Client: What is the target, and where does the binder sit?

Consultant: It is a protein annotated as containing a Fic-like C-terminal domain, and our sequence may be just one domain of it. The binder, a nanobody, covers a patch of helices and adjoining loops.

Client: Here is the target: MIDEVTAVEGAPDVTDQVGTKQGLSKEQVDLLQTCVEEAPITRLMNVAGRSNRTKFRAAVLNPLLDSGLIEMTQPDSPRSPTQKYRLTALGKQILAKNKG

And the starting nanobody: QVQLVESGGGLVQAGGSLRLSCAASGRTSSIRAMGWFRQAQGKEREFVATIILTFGITYYTNSVKGRFTISRDDATNTVYLQMNSLKPEDTAIYYCAAIEKVSLETLGSPSGVSYWGQGTQVTVSS

Co-folded model of the target and the binder:
């Protein structure tokens, strides 16, 4: 029950720093917001203003996946043409704390 | 394949401070988060703090929030736990943990940990 116990302590790193010096960029927050509903890679690329799939996957998508903030809807078929991405429970928590 | 070496434990009086360090070596490219768990005598190993390495996002168990700070040195694969305002209840063996797959289930659970350090004793006396 990590989330419930983050109430009002002195220096809450996650709540104050997500999307700032140690947190997510504006672009990353916009991408997380896009994943509130399931989204294909093409929609994520459009939100990020990127057209090179290989570079987008390496520089943007994979870091979000590796951080546990988003997940594939079809994890057993990573290359599926119908693959989509959605927020994890962790991603929802981080996005909620980073509304600004 | 990954070795974790803790240091910085010891005996300190209540209200004092200690700084734990954990250096990771070996095949560290698979590590996505690092953190600390602790185990008091007669109790189960419990989550203390974790940092997600990709973005520096930190999590703390409620009893240490505001008193402990986890941080990392990007250049040396080292994480630190600055422990301030120590209480006797903080007495435990502190274990460094490395996590390969990040989720809420793995960040707060010993079962989600891929590699453990050998532990360092922290004793807080009154």
């Amino acid at each position: 029950m990590i989330d419930e116990v983050t109430a009002v302590e002195g220096a809450p790193d996650v709540t104050d720093q997500v999307g700032t010096k140690q947190g997510l960029s504006k672009e990353q927050v916009d991408l997380l917001q896009t994943c509130v509903e399931e989204a294909p890679i093409t929609r994520l690329m459009n939100v990020a203003g990127r057209s090179n799939r290989t570079k987008f996957r390496a520089a943007v998508l994979n870091p979000l996946l590796d951080s546990g903030l988003i997940e594939m809807t079809q994890p057993d078929s990573p290359r599926s043409p119908t693959q989509k991405y959605r927020l994890t429970a962790l991603g929802k928590q981080i996005l909620a704390k980073n509304k600004g | 394949q990954v070795q974790l070496v803790e240091s910085g434990g010891g005996l300190v009086q209540a209200g004092g401070s200690l700084r734990l360090s954990c250096a990771a070596s070996g095949r560290t490219s698979s590590i996505r988060a690092m953190g600390w768990f602790r185990q008091a005598q007669g109790k189960e190993r419990e989550f203390v703090a974790t940092i997600i390495l990709t973005f520096g996002i930190t999590y703390y168990t409620n009893s240490v929030k505001g008193r402990f700070t986890i941080s990392r040195d990007d250049a040396t694969n080292t994480v630190y736990l600055q422990m301030n305002s120590l209480k006797p209840e903080d007495t435990a063996i502190y274990y460094c943990a490395a996590i390969e797959k990040v989720s809420l289930e793995t960040l707060g659970s010993p079962s989600g940990v891929s590699y453990w350090g050998q532990g360092t004793q922290v004793t807080v006396s009154s």

Consultant: I number each chain sequentially, without an antibody scheme. All structures and effects here come from prediction, so real binding may differ. The nanobody's CDR2 and CDR3 lie against a largely nonpolar surface, while CDR1 reaches target Asp66. Replacements are always in the binder, and the residues they touch are the target's.

Client: What about Arg32 to Val with Gly56 to Ser? Arg32 forms a salt bridge with Asp66, and Gly56 grazes Gln22.

Consultant: Predicted binding is essentially unchanged, so we keep the parent sequence, our best so far. Val32 touches Asp66 without the charge pairing, Ser56 brushes Thr20 and Gln22, and the binder shifts. The salt bridge seems dispensable in this combination.

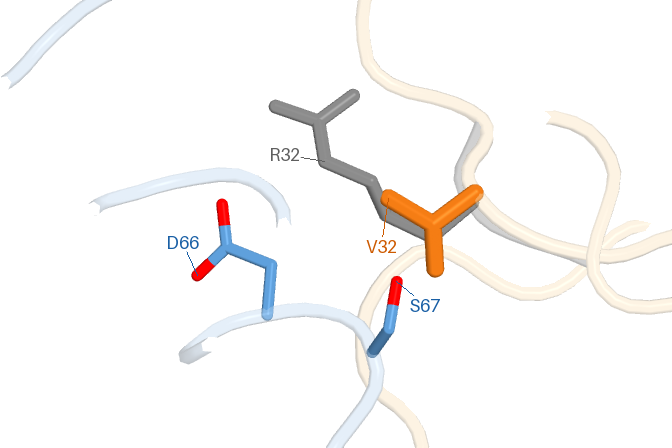
Arg32 to Val near Asp66 and Ser67, with the old binder overlaid on the new pose (old side chain gray, new orange, target blue). Here and below, any dashes link polar atoms that lie close in one sampled model; the text counts only contacts that most of the models share.

Client: And Leu107 to Gln? That leucine rests on target Leu90.

Consultant: Computed binding goes down, and no reliable placement emerges. A polar amide is probably a poor partner for Leu90.

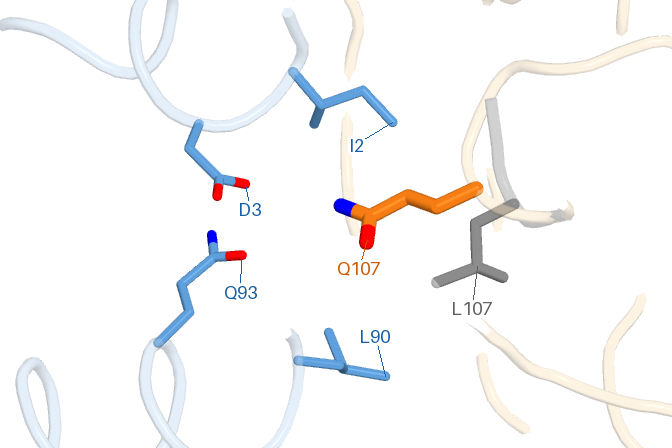
Leu107 to Gln, overlaid on the earlier pose, near target Leu90 and Gln93.

Client: Thr58 makes no consistent contact. What does Thr58 to Phe do?

Consultant: Predicted binding stays about level, and the parent sequence stands. In a shifted pose, Phe58 lies against Gly19 and Thr20 and makes a backbone hydrogen bond with Gly19. Binder Leu107 leaves Leu90, however, so gains and losses may cancel.

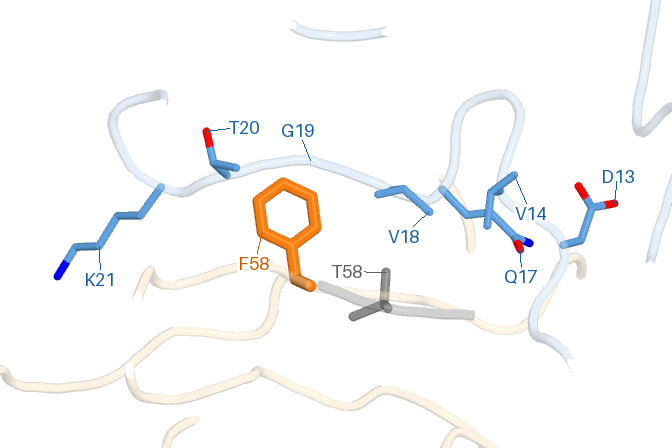
Thr58 to Phe beside target Val18, Gly19 and Thr20.

Client: How about Ile52 to Lys with Leu104 to Val? Ile52 touches Ser67, and Leu104 touches Ala89 and Leu90.

Consultant: The modelled interaction gets much weaker, with no trustworthy pose. Burying a lysine's charge could be costly, but this variant cannot separate the replacements.

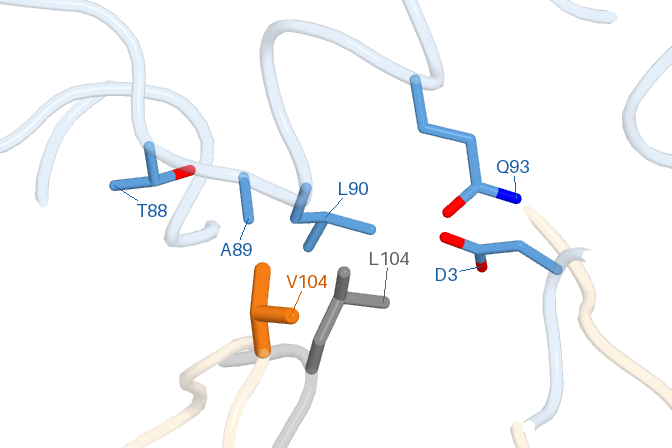
Leu104 to Val, overlaid on the earlier pose, near target Ala89 and Leu90.

Client: Take Thr54 to Ala with Phe55 to Leu. Thr54 touches Pro63, while Phe55 spans Leu24, Gln28, Pro63, Leu64, Ser67 and Leu69.

Consultant: Predicted binding is improved, and this becomes the parent sequence. Ala54 keeps Pro63, Leu55 holds only Ser67, and the binder moves. Smaller side chains may let the loop settle better despite touching less, though neither earns the credit alone.

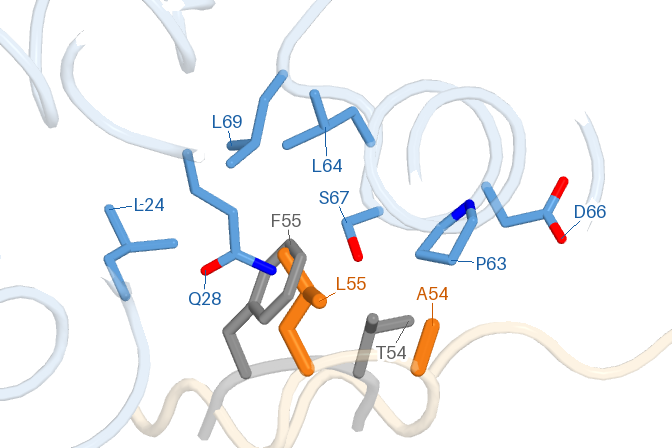
Thr54 to Ala and Phe55 to Leu near target Pro63, Leu64, Ser67 and Leu69.

Client: What of Arg32 to Asn with Leu107 to Phe, changing the partners of Asp66 and Leu90?

Consultant: Computed binding goes down sharply. Asn32 stays by Asp66 without a salt bridge, and Phe107 trades Leu90 for Pro12 and Val14. Since an earlier variant tolerates losing that bridge, I suspect the ring, but either could matter.

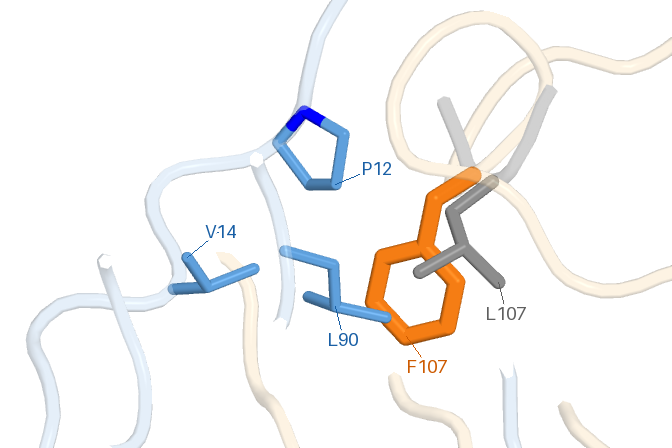
Leu107 to Phe with target Pro12, Val14 and Leu90.

Client: And Ala54 to Met with Leu55 to Met? They currently touch Pro63 and Ser67, respectively.

Consultant: The modelled interaction gets weaker. Met54 keeps Pro63, and Met55 reaches Gln28, Ser67 and Leu69. Long, flexible side chains may cost more to hold still than the extra contact repays.

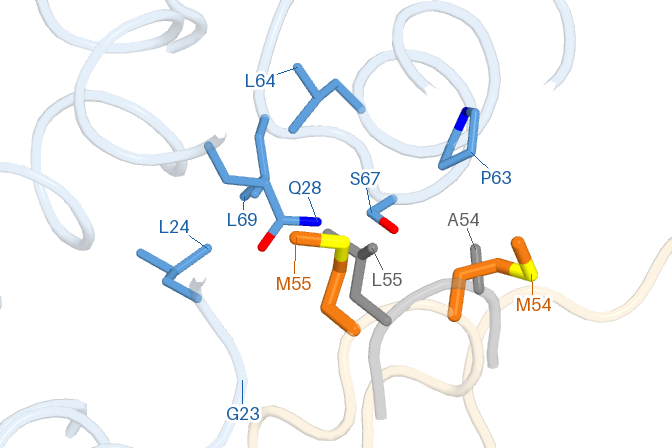
Ala54 to Met and Leu55 to Met near target Gln28, Pro63, Ser67 and Leu69.

Client: Consider Tyr59 to Leu with Gly108 to Asn. Tyr59 lies against Pro12, Val14, Leu90 and Ile94, and Gly108 skims Glu9 and Pro12.

Consultant: Predicted binding is greatly improved, giving a new parent sequence. Leu59 meets Val14, Gln17 and Val18, and Asn108 hydrogen-bonds to Gln17. As the binder repositions, its Phe47 moves from Pro12 to Gln17, and its Thr58 and Tyr60 form backbone hydrogen bonds with Gly19 and Gln17. The smaller leucine may let the backbones approach while asparagine secures them, but their shares are unknown.

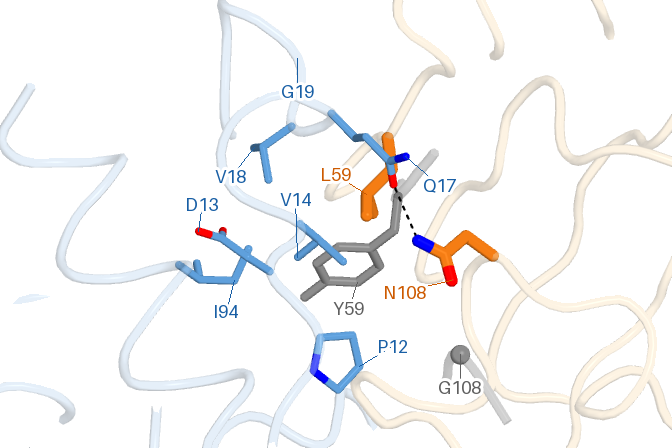
Tyr59 to Leu and Gly108 to Asn near target Val14, Gln17, Val18 and Gly19.

Client: What about Leu104 to Phe with Leu107 to Phe? Leu104 now touches Pro12, Val14, Ala89, Leu90 and Gln93, and Leu107 touches Leu90.

Consultant: Computed binding goes a long way down. Both rings reach Leu90, and Phe104 keeps Val14 and Ala89. But binder Thr58 loses its bond to Gly19, and Leu59 leaves Val14 and Gln17. The added bulk plausibly pries CDR2 away.

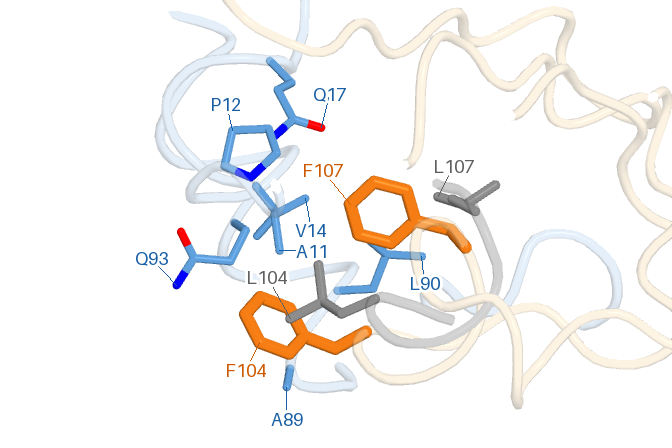
Leu104 to Phe and Leu107 to Phe near target Val14, Ala89 and Leu90.

Client: And Ala54 to Leu alone, where alanine sits against Pro63?

Consultant: Predicted binding is reduced. Leu54 touches Asp66 instead, suggesting that it is too large for the space by Pro63 and ends up beside a charge.

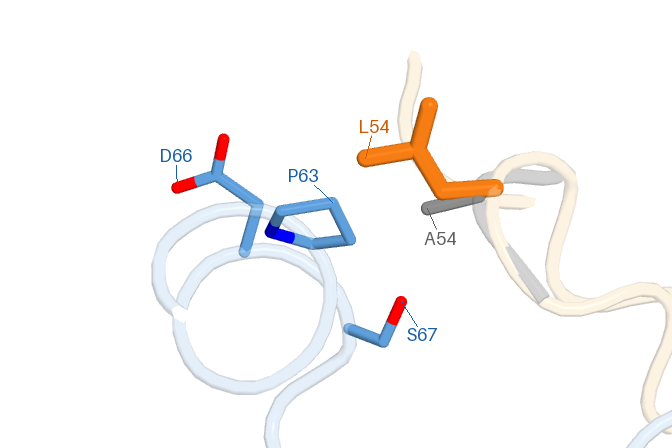
Ala54 to Leu near target Pro63, Asp66 and Ser67.

Client: How does Ala54 to Ser with Leu55 to Phe fare? Ala54 touches Pro63, and Leu55 now touches Ser67 and Leu69.

Consultant: The modelled interaction gets far weaker. Ser54 only brushes Pro63, Asp66 and Ser67, while Phe55 reaches Leu24, Gln28, Leu64 and Leu69. The binder shifts toward Pro12, losing the Gly19 bond and some packing on Gln17. The ring may pull it out of register, though serine could contribute.

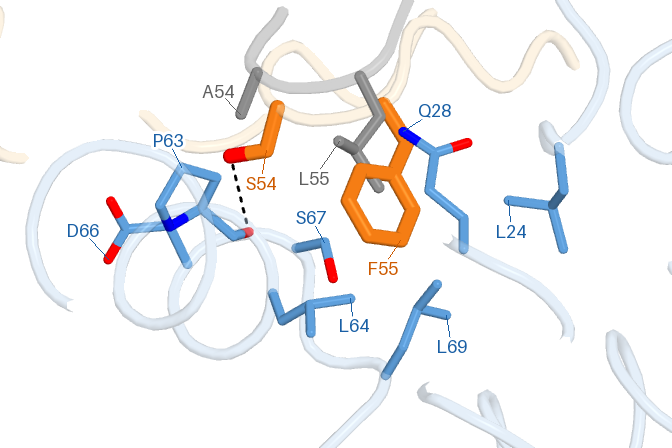
Ala54 to Ser and Leu55 to Phe near target Leu24, Gln28, Pro63 and Leu64.

Client: What about Leu104 to Val alone? The leucine contacts Pro12, Val14, Ala89, Leu90 and Gln93.

Consultant: Computed binding goes up, and this variant becomes the parent sequence. Val104 keeps those partners except Gln93, so a compact side chain seems to fit the nonpolar patch better. That casts suspicion on Lys52 in the earlier pairing, although the background differs.

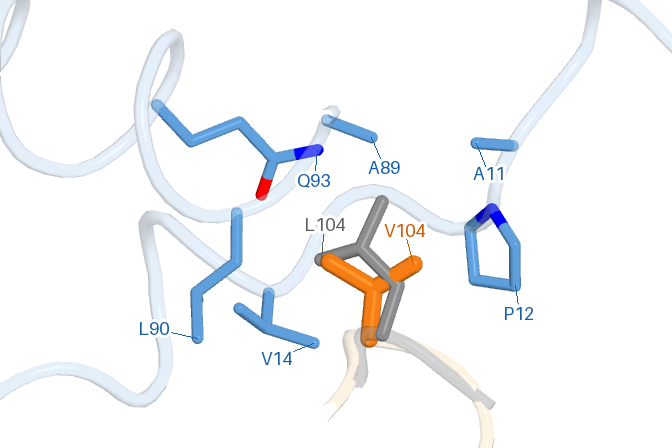
Leu104 to Val among target Pro12, Val14, Ala89, Leu90 and Gln93.

Client: And Leu59 to Tyr with Pro110 to Val? Leu59 touches Val14, Gln17 and Val18, while Pro110 has no stable partner.

Consultant: Predicted binding is greatly reduced. Tyr59 keeps Val14 and Val18 but not Gln17, the pose shifts, and the Gly19 bond disappears. Tyrosine probably obstructs the close approach. Val110 also lacks steady contact, but removing proline could alter CDR3's shape.

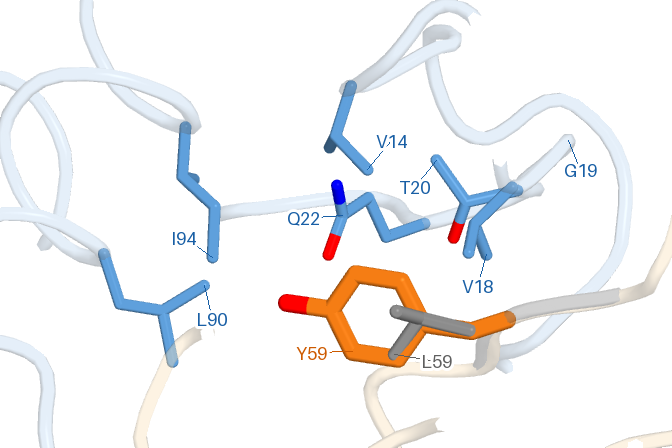
Leu59 to Tyr, with the old binder overlaid on the new pose, near target Val14, Val18 and Gly19.

Client: What happens with Arg32 to Tyr, at the salt bridge to Asp66?

Consultant: The modelled interaction gets much weaker, and the binder's placement becomes uncertain. Given the tolerated valine variant, lost charge may not be the whole story; a rigid ring may also fit badly.

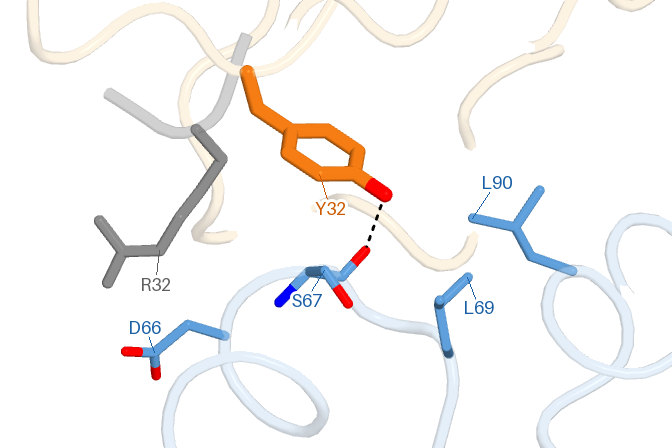
Arg32 to Tyr near target Asp66 and Ser67.

Client: Take Ile52 to Pro with Leu59 to Phe. Ile52 rests on Ser67, and Leu59 on Val14, Gln17 and Val18.

Consultant: Computed binding goes down steeply. Pro52 has no lasting contact, and binder Val102 loses Gly68. Phe59 touches Val14, Gln17, Leu90 and Ile94. Proline may distort CDR2, the ring may crowd its neighbours, or both.

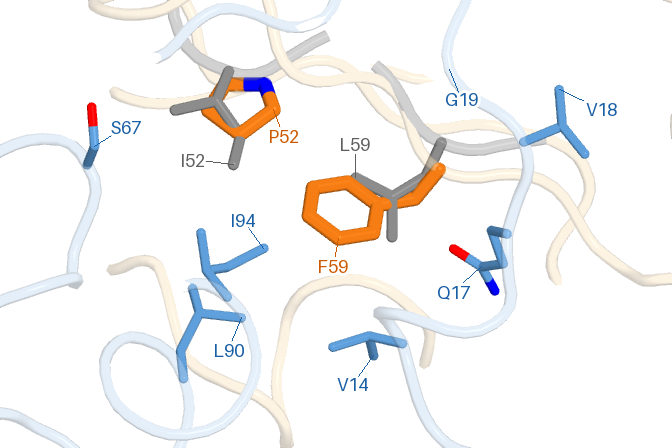
Ile52 to Pro and Leu59 to Phe near target Val14, Gln17, Ser67 and Leu90.

Client: And Ile52 to Lys with Leu107 to Gly, changing the partners of Ser67 and Leu90?

Consultant: Predicted binding is heavily reduced, with no dependable pose. Lysine brings charge to a packed position and glycine leaves nothing to cover Leu90, so either could be responsible.

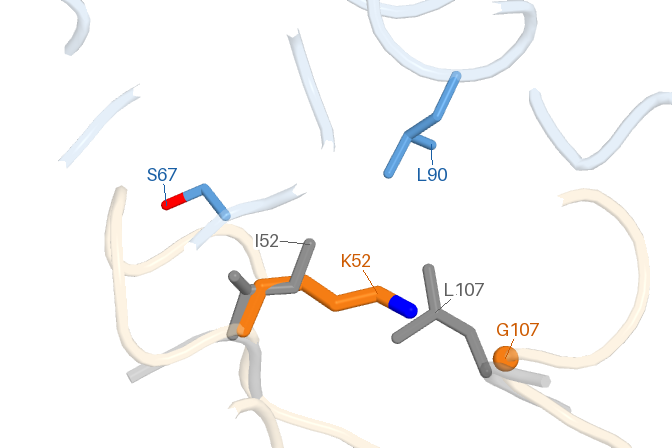
Ile52 to Lys and Leu107 to Gly, overlaid on the earlier pose, with target Ser67 and Leu90.

Client: Which design is best overall?

Consultant: The one carrying Thr54 to Ala, Phe55 to Leu, Tyr59 to Leu, Leu104 to Val and Gly108 to Asn. Its predicted binding is far stronger than the start's, and its interface is modelled with confidence.

The sequence is: QVQLVESGGGLVQAGGSLRLSCAASGRTSSIRAMGWFRQAQGKEREFVATIILALGITLYTNSVKGRFTISRDDATNTVYLQMNSLKPEDTAIYYCAAIEKVSVETLNSPSGVSYWGQGTQVTVSS

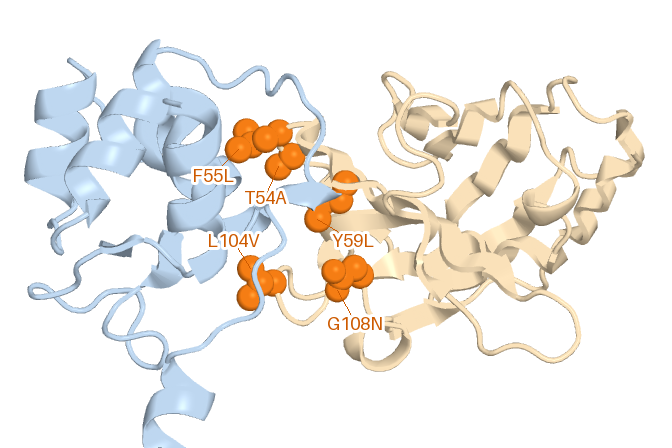
The final complex, with the target pale blue, the binder pale orange and side chains that differ from the start as orange spheres.

Client: So what does this target want from a binder?

Consultant: The predictions favor compact nonpolar side chains: binder Ala54 at Pro63, Ile52 and Leu55 at Ser67, Leu59 at Val14 and Val18, Val104 between Pro12 and Leu90, and Leu107 on Leu90. They also favor hydrogen bonds along the target's Asp16 to Gly19 stretch, from binder Asn108, Lys65 and the backbones of Thr58 and Tyr60. Arg32 suits Asp66, though its salt bridge appears negotiable.

They argue against bulk at binder position 54, tyrosine at 32 and glutamine at 107. On the less certain evidence of paired replacements, they also disfavor rings at 55, 59, 104 and 107, and lysine or proline at 52. A close fit seems to matter more here than touching more of the target.